Substitutions in a minibinder against a thioesterase domain protein

The target was a thioesterase domain-containing protein from Alphaproteobacteria, with this sequence: MSARPGPTRSDAEVLAKFTQAKSRPPCSDTLSLNVLSIDQAAGKVRIAMVGQAAWCNPRGALQGGFVTAMLDEAMAIAGIVAGEMAFAVPTLELKTTFLRPCPAGPVEAEGRVIKWGQKAAFLEADLFDAEGKLVARATSTVVPTPLPARHPRADG

The binder began as this 67-residue design: STTEDWLYAIEDEDGLIYQVMLEIDTDDDGNETYTLKNLYAFGNNSEPSTDEEKQALKDKAIEKAKQ

Co-folded model of the target and the binder:
Amino acid sequence: MSARPGPTRSDAEVLAKFTQAKSRPPCSDTLSLNVLSIDQAAGKVRIAMVGQAAWCNPRGALQGGFVTAMLDEAMAIAGIVAGEMAFAVPTLELKTTFLRPCPAGPVEAEGRVIKWGQKAAFLEADLFDAEGKLVARATSTVVPTPLPARHPRADG
Amino acid sequence: STTEDWLYAIEDEDGLIYQVMLEIDTDDDGNETYTLKNLYAFGNNSEPSTDEEKQALKDKAIEKAKQ
């Protein structure tokens, strides 16, 4: 049930769907997210984002929550690509390790699928500043859910 | 009456797959009403979906819900 299908599209075809799309979610828009490349055989995506000055502490480094959001997006895109957009990939757990202060401005992340299991998928990401320095890493666990799917409600 | 949320994968005419969440309310007489609750598109463009695009995706999701 949760096992992902093998790729039905080339890397170029999948990338074209991102570059030719008319819109993106508000969260991706906030992060200025652009998918740069896709390597389905390796389970990897490369994405560009922009850290806003408004997210910085007084010393000019992006606050960790925003760094985490950027890493989470890279992992989510990797998961969406691996599932060929036929799965929701809700996150159960997310852990970030901060290695260097990250300045505002352009950043790139690599998102990766480590394992796509029957009940859970395991993802990771690296974030690089404008000089290419590794500033943070994250791991996450997601639950690939085939669509259509009932989404639980708190009541009703 | 009942309320359920359902998430659908819906392909638009340009081949982009949206994840569309419908709220489905069923009253005590069995009548259903549908509300577009959330919409994802995963693209590089910065323009948000228009109201017309949202309605078209909602209609496709409703069509799948009624199968």

The site had two main parts. In one, target residues Leu147 to Arg153 ran alongside the binder's first strand. In the other, a long binder loop lay against target residues Lys17 to Pro25 and reached the nonpolar Ile77 and Ile80. Both parts carried basic side chains.

Every structure and binding effect described here was predicted by computation, not measured. Each design was made from the best one so far, called the template, and compared with it. Substitutions always refer to the binder.

1. The first design combined Glu4Leu, Ala9Val and Glu23Phe. Among these strand residues, Glu4 had formed a salt bridge with target Arg150, Ala9 had rested on target Leu147, and Glu23 had grazed target Arg153. The binder was predicted to bind less avidly, and no reliable complex emerged. Lost charge pairing or crowding at position 9 may have contributed.

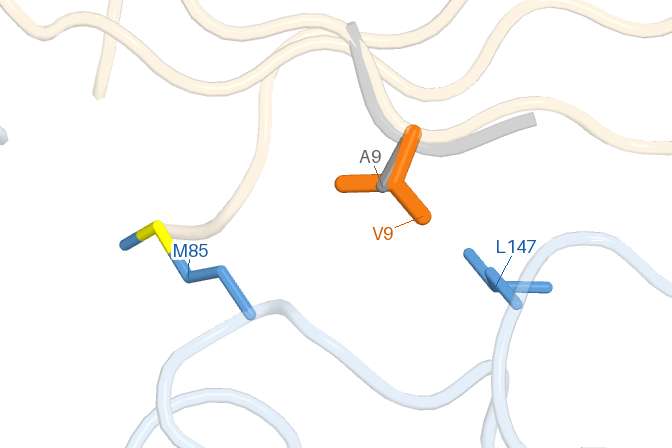
Ala9Val is overlaid on the template's pose near target Met85 and Leu147, with the old side chain gray, the new one orange and target residues blue. These views use one predicted model apiece and draw its polar contacts as dashes; some don't hold up in repeat predictions, and the text doesn't count them.

2. Asp5Pro came with Gly15Asn and Tyr40Gln. Asp5 had paired its backbone with target His151 and its charge with target Arg153, the Gly15 backbone had hydrogen-bonded to target Lys17, and Tyr40 had brushed target Pro25. Predicted binding weakened, and the binder's placement became uncertain. Proline lacks an amide hydrogen and could have disrupted the first strand's pairing.

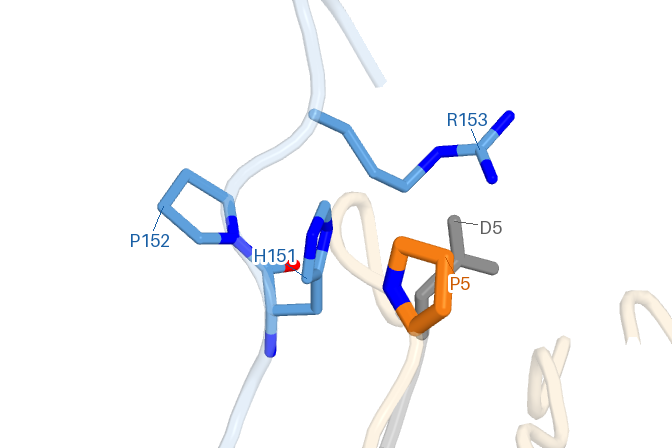
Asp5Pro is overlaid beside target His151, Pro152 and Arg153.

3. Leu7Ala and Tyr8Phe altered first-strand residues that had lain against target Leu147 and Pro148, respectively. The pair seemed to diminish computed affinity and gave no dependable pose. Shortening the leucine probably removed useful nonpolar surface, although the lost tyrosine hydroxyl might also have mattered.

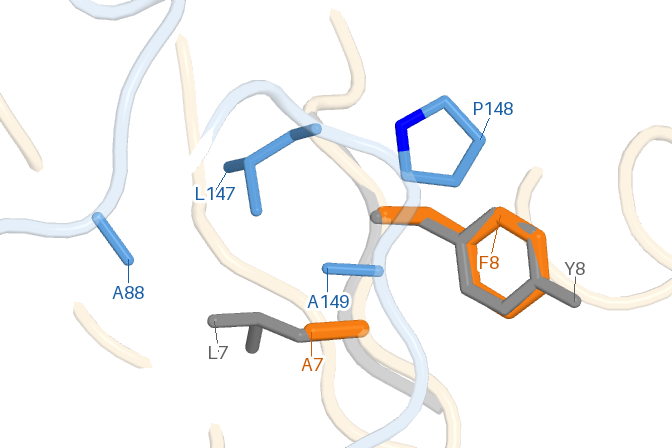
Leu7Ala and Tyr8Phe are overlaid near target Leu147, Pro148 and Ala149.

4. Ala9Asp, beside target Leu147, accompanied Asn44Leu. From the loop, Asn44 had made hydrogen bonds with target Phe18, Arg24 and Val35. This binder was expected to bind less avidly and could not be placed with confidence. Leucine cannot make side-chain hydrogen bonds, and aspartate suits a nonpolar neighbor poorly, so either could have been responsible.

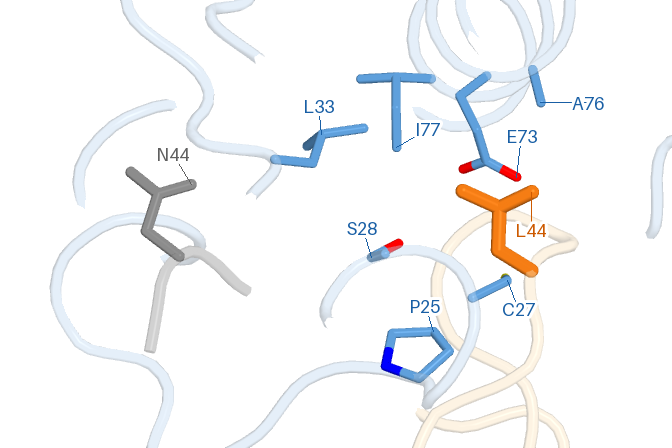
Asn44Leu is overlaid among target Pro25, Ser28, Leu33 and Ile77.

5. Asp5Ala, Ala41Ser and Glu53Leu changed the strand residue bridging to target Arg153, a loop residue skimming target Ser23 to Pro25, and a helix residue near target Lys22. Predicted binding was essentially unchanged, and the template was retained. Ala5 lost the salt bridge but kept the backbone bond to target His151, while Ser41 hydrogen-bonded to target Ser23. Either the bridge was dispensable or the new contacts offset its loss.

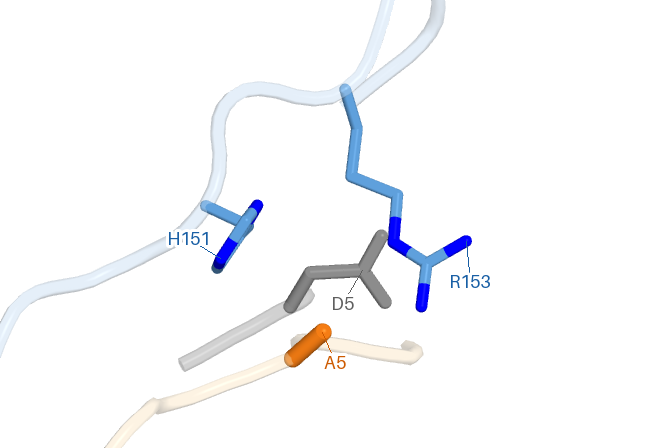
Asp5Ala is shown with target His151 and Arg153.

6. Tyr40Phe and Ser46Gln replaced a third-strand residue just reaching target Pro25 and a loop residue just reaching target Arg24 and Asp29. They appeared to lower modelled affinity, leaving no trustworthy complex. Such slight original contacts did not explain the loss.

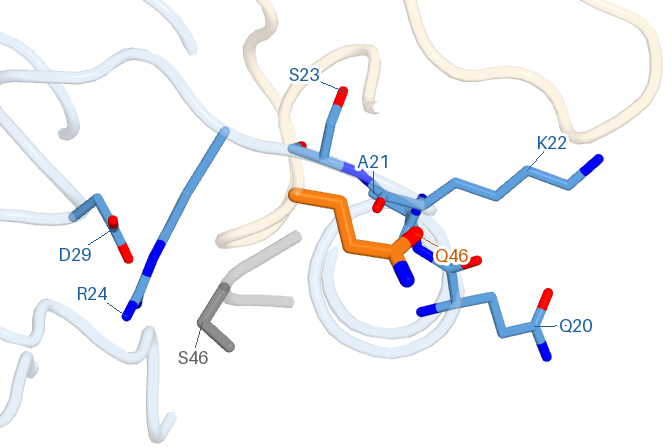
Ser46Gln is overlaid near target Ser23, Arg24 and Asp29.

7. Asp14Tyr, Gly43Gln and Asn45Asp all fell in loops. Asp14 had formed a salt bridge with target Lys22, Gly43 had sat near target Phe18, and Asn45 had hydrogen-bonded to target Ala21 and Arg24. The prediction was for less avid binding, with the pose unresolved. The lost bridge was one possible cause, and lack of room for a side chain at position 43 was another.

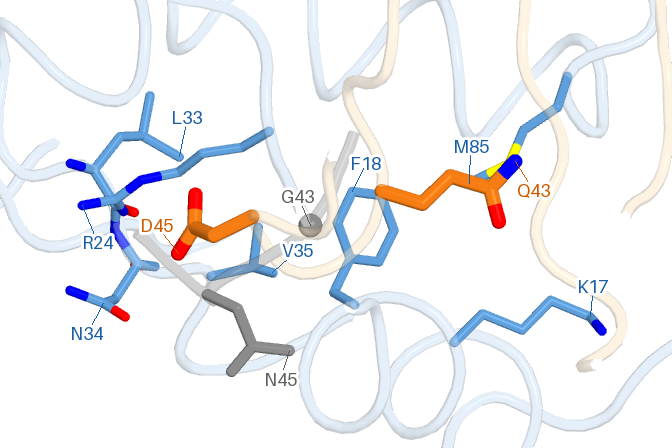
Gly43Gln and Asn45Asp are overlaid near target Phe18, Arg24 and Leu33.

8. Trp6Tyr, Leu7Glu and Gln19Trp changed the first two strands. Trp6 had covered target Pro148 to Arg150, Leu7 and Gln19 had both touched target Leu147, and Gln19 had bonded to the backbone of target Phe87. Computed binding fell below the template's, without a credible pose. Packing around target Leu147 may have suffered, but no single substitution could be blamed.

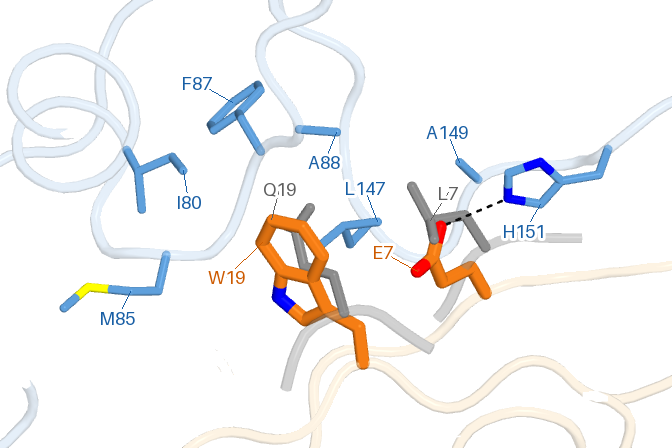
Leu7Glu and Gln19Trp are shown with target Phe87, Leu147 and Ala149.

9. Thr3Tyr, Leu16Met and Ala41Glu came next. Thr3 had leaned on target Arg153 and Leu16 on target Ala21, while Ala41 had lightly touched target Ser23 to Pro25. The set seemed to reduce predicted affinity, and its contacts could not be assigned reliably. Larger side chains at positions 3 and 41 may have been hard to accommodate.

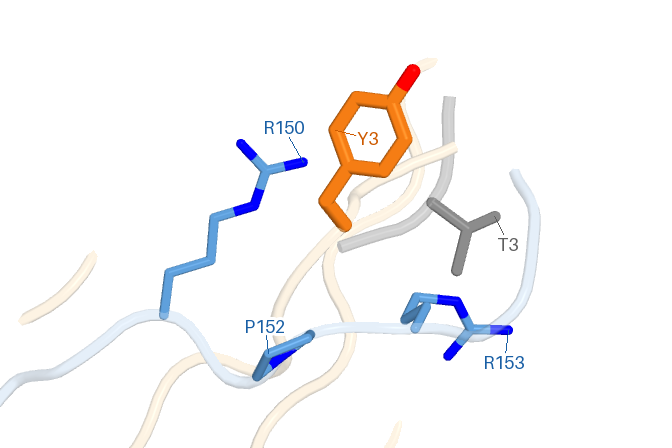
Thr3Tyr is overlaid beside target Arg150, Pro152 and Arg153.

10. Glu4Ile was paired with Phe42Leu. Glu4 had bridged to target Arg150, and Phe42 had nestled among target Phe18, Pro25, Ile77 and Ile80. The binder was modelled as binding less avidly, with no settled position. Leucine may have underfilled that hydrophobic patch, although this design, like the first, also gave up the Glu4 salt bridge.

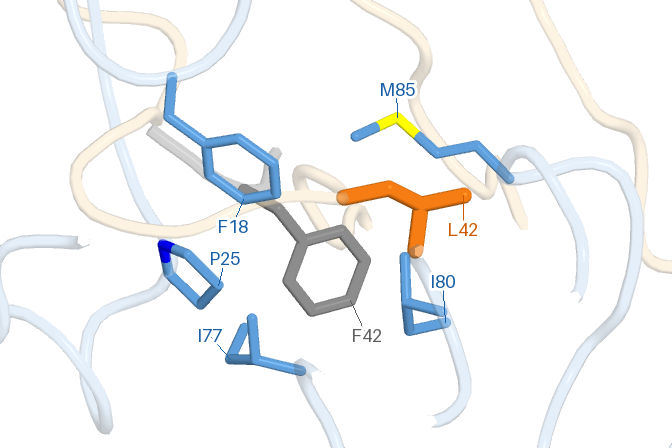
Phe42Leu is overlaid among target Phe18, Pro25, Ile77 and Ile80.

11. Glu47Asp and Ser49Val lay farther along the loop. Glu47 had only skirted target Lys22 to Arg24, and Ser49 had hydrogen-bonded to target Ser23. Predicted binding improved greatly, and this design became the template. Both new residues pressed against target Lys22, and the backbones of binder Asp47 and Ala41 bonded to that of target Ser23. The shorter acid and the valine, which suits lysine's nonpolar stem, probably seated the loop better together, despite hydrogen bonds lost at binder Gln19 and Asn45.

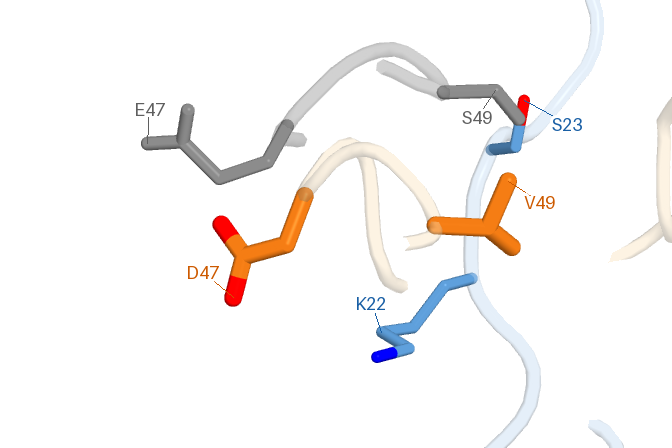
Glu47Asp and Ser49Val are shown with target Lys22 and Ser23.

12. Ala41Trp and Gly43Ile replaced loop residues whose backbones now bonded to target Ser23 and Arg24, respectively. They seemed to diminish computed affinity sharply, and no convincing complex remained. Backbone bonding requires a close approach, which bulky side chains probably prevented.

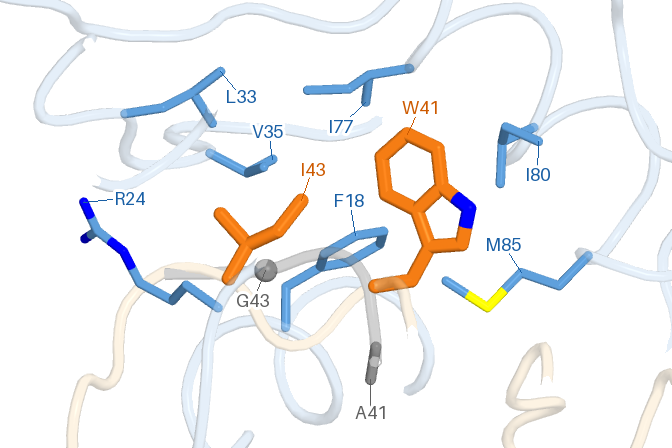
Gly43Ile and Ala41Trp are shown with target Phe18, Arg24, Leu33 and Met85.

13. Leu16Val, in the second strand, joined Asn45Ser and Pro48Gln in the loop. Leu16 had contacted target Lys17 and Gln20, Asn45 had engaged target Lys22 and Arg24, and Pro48 had grazed target Lys22. The binder was predicted to bind more avidly, and all three were carried forward. Val16 touched target Gln20 and Ala21, Ser45 made little contact, and Gln48 hydrogen-bonded to target Ser23, which binder Val49 now also touched. A firmer hold on that serine may have outweighed the contacts surrendered at position 45.

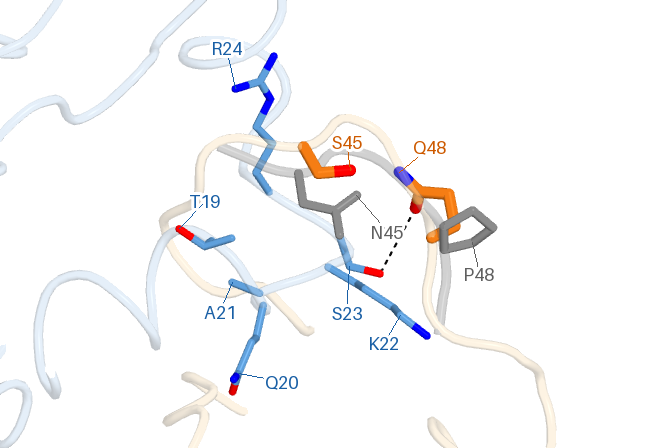
Asn45Ser and Pro48Gln are shown along target Thr19 to Arg24.

14. Asp5Gly, Leu7Glu and Leu39Phe were strand substitutions. Asp5 had engaged target His151 and Arg153, Leu7 had met target Leu147 and Ala149, and Leu39 had scarcely reached target Ser23. Predicted binding stayed about level, so the template stood. Gly5 and Glu7 preserved their backbone bonds, Glu7 still lay against target Leu147, and Phe39 gained contact with target Ser23 as binder Ala41 and Val49 lost some. Backbone pairing apparently mattered more than the Asp5 charge, and glutamate's methylene groups may have stood in for leucine.

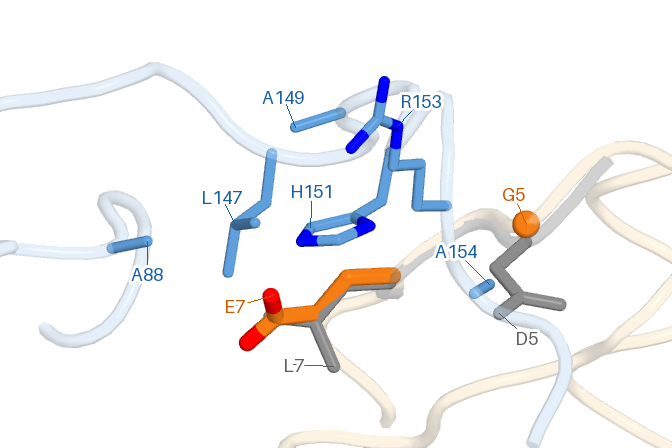
Leu7Glu and Asp5Gly are shown with target Leu147, Ala149, His151 and Arg153.

15. Tyr8Ile, Ala41Met and Gln48Glu changed one residue resting on target Pro148 and two hydrogen-bonded to target Ser23. They appeared to cut modelled affinity severely. Ile8 kept its contact, Met41 reached target Phe18, Ala21 and Met85, and both bonds to the serine disappeared. Added nonpolar contact seemingly could not replace them, though binder Trp6 and Met21 also lost some packing.

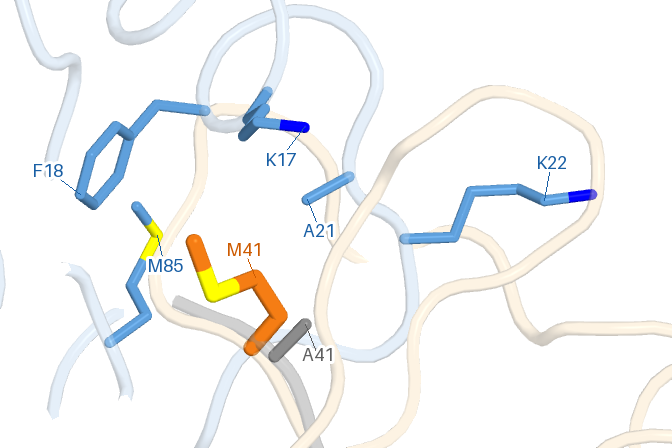
Ala41Met is shown among target Phe18, Ala21 and Met85.

16. Thr3Asp and Ala41Asn replaced residues that had touched target Arg153 and bonded to the backbone of target Ser23, respectively. This binder was expected to bind far less avidly. Asp3 gained a salt bridge to the arginine, and Asn41 kept the backbone bond while touching target Ala21. However, binder Gly43 lost its bond to target Arg24, and binder Asn44 its packing against target Phe18, suggesting that the larger residue 41 had shifted the loop.

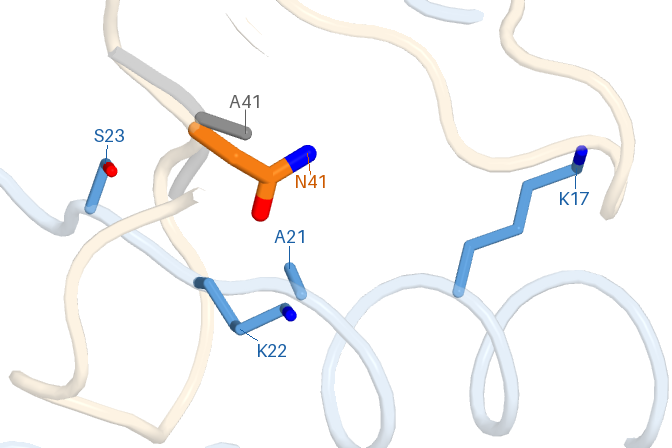
Ala41Asn is shown with target Ala21, Lys22 and Ser23.

17. Thr3Ser, Glu11Lys and Leu39Gly all lay in strands. Thr3 had contacted target Arg153, Glu11 had formed salt bridges with target Arg9 and Lys17, and Leu39 had brushed target Ser23. Predicted binding weakened greatly, with no reliable pose. Charge reversal beside two basic residues was a plausible cause, though glycine could also have destabilized the third strand.

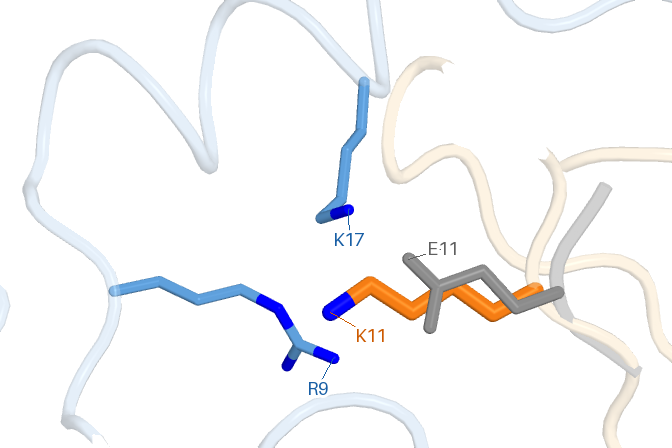
Glu11Lys is overlaid beside target Arg9 and Lys17.

18. Ile17Met, Phe42Tyr and Asp47Arg were made together. Ile17 had touched target Met85, Phe42 had occupied the hydrophobic patch, and Asp47 had engaged target Lys22 and Ser23. Computed affinity seemed to drop steeply. Met17 and Tyr42 kept the same partners, but Arg47 set a positive charge beside target Lys22, and binder residues 18, 41, 43 and 47 lost hydrogen bonds to target Lys22 to Arg24. Repulsion may have loosened the loop, and the added tyrosine hydroxyl may have suited the patch poorly.

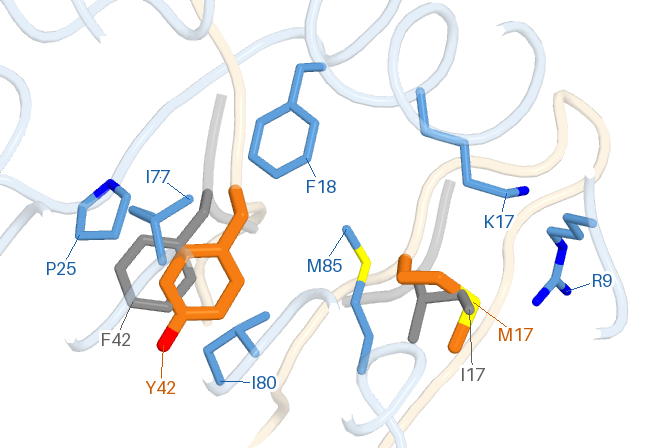
Phe42Tyr and Ile17Met are shown with target Phe18, Pro25, Ile77, Ile80 and Met85.

19. Glu23Lys and Asp47Gln replaced two acids, one bridging to target Arg153 and the other lying against target Lys22 and Ser23. The binder was predicted to bind much less avidly. Lys23 lost the bridge, and the backbone bond of Gln47 moved from target Ser23 to Lys22. Binder Phe42 also lost target Ile77, and binder Gly43 its bond to target Arg24. Poorer charge matching and a displaced loop could both have contributed.

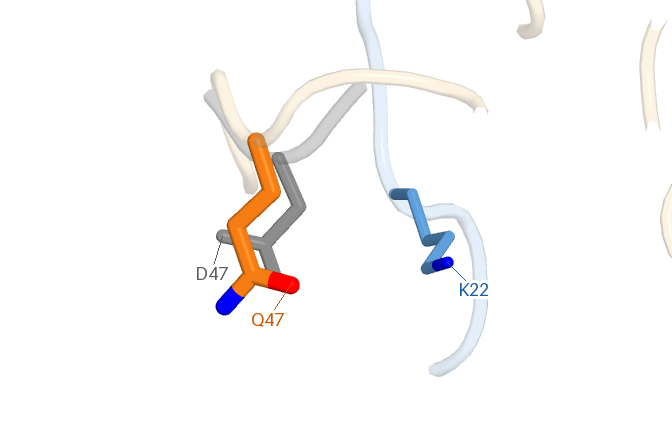
Asp47Gln is shown beside target Lys22.

The best overall was design 13, which carried Leu16Val, Asn45Ser, Glu47Asp, Pro48Gln and Ser49Val. It was predicted to bind far better than the starting design, through a confidently modelled interface. Its sequence was: STTEDWLYAIEDEDGVIYQVMLEIDTDDDGNETYTLKNLYAFGNSSDQVTDEEKQALKDKAIEKAKQ

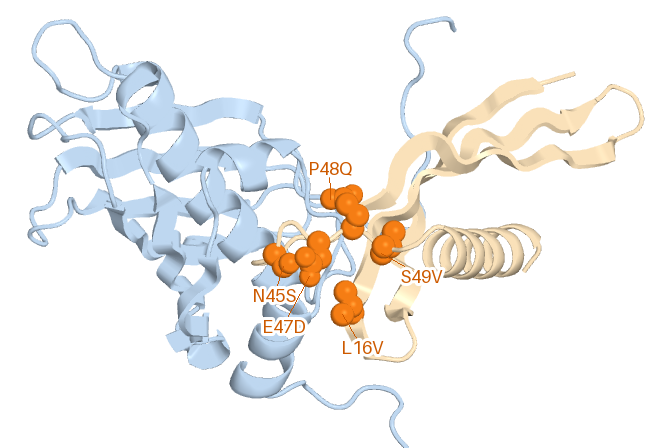
The final complex is shown with the target pale blue, the binder pale orange and side chains that differ from the start as orange spheres.

The predictions favored a binder loop fitted closely to target Lys22, Ser23 and Arg24, although grouped substitutions left each individual preference an inference. The best loop had a short acid at position 47, a neutral hydrogen-bonding glutamine at 48 and a small nonpolar valine at 49. It kept Ala41 and Gly43 small, set Phe42 among target Phe18, Pro25, Ile77 and Ile80, and used Asn44 to bond to target Asn34 and Val35.

Along the strands, the predictions favored backbone pairing from binder positions 5 and 7 to target His151 and Ala149, with packing around target Leu147 and Pro148. Binder acids at 4, 11 and 23 complemented the target's basic residues. Position 5 tolerated alanine or glycine, and position 7 accepted glutamate in one of two combinations. The features to avoid, as predicted, were proline at 5, residues larger than serine at 41, bulk at 43, loss of the acid at 47, and positive charges facing the target's lysines and arginines.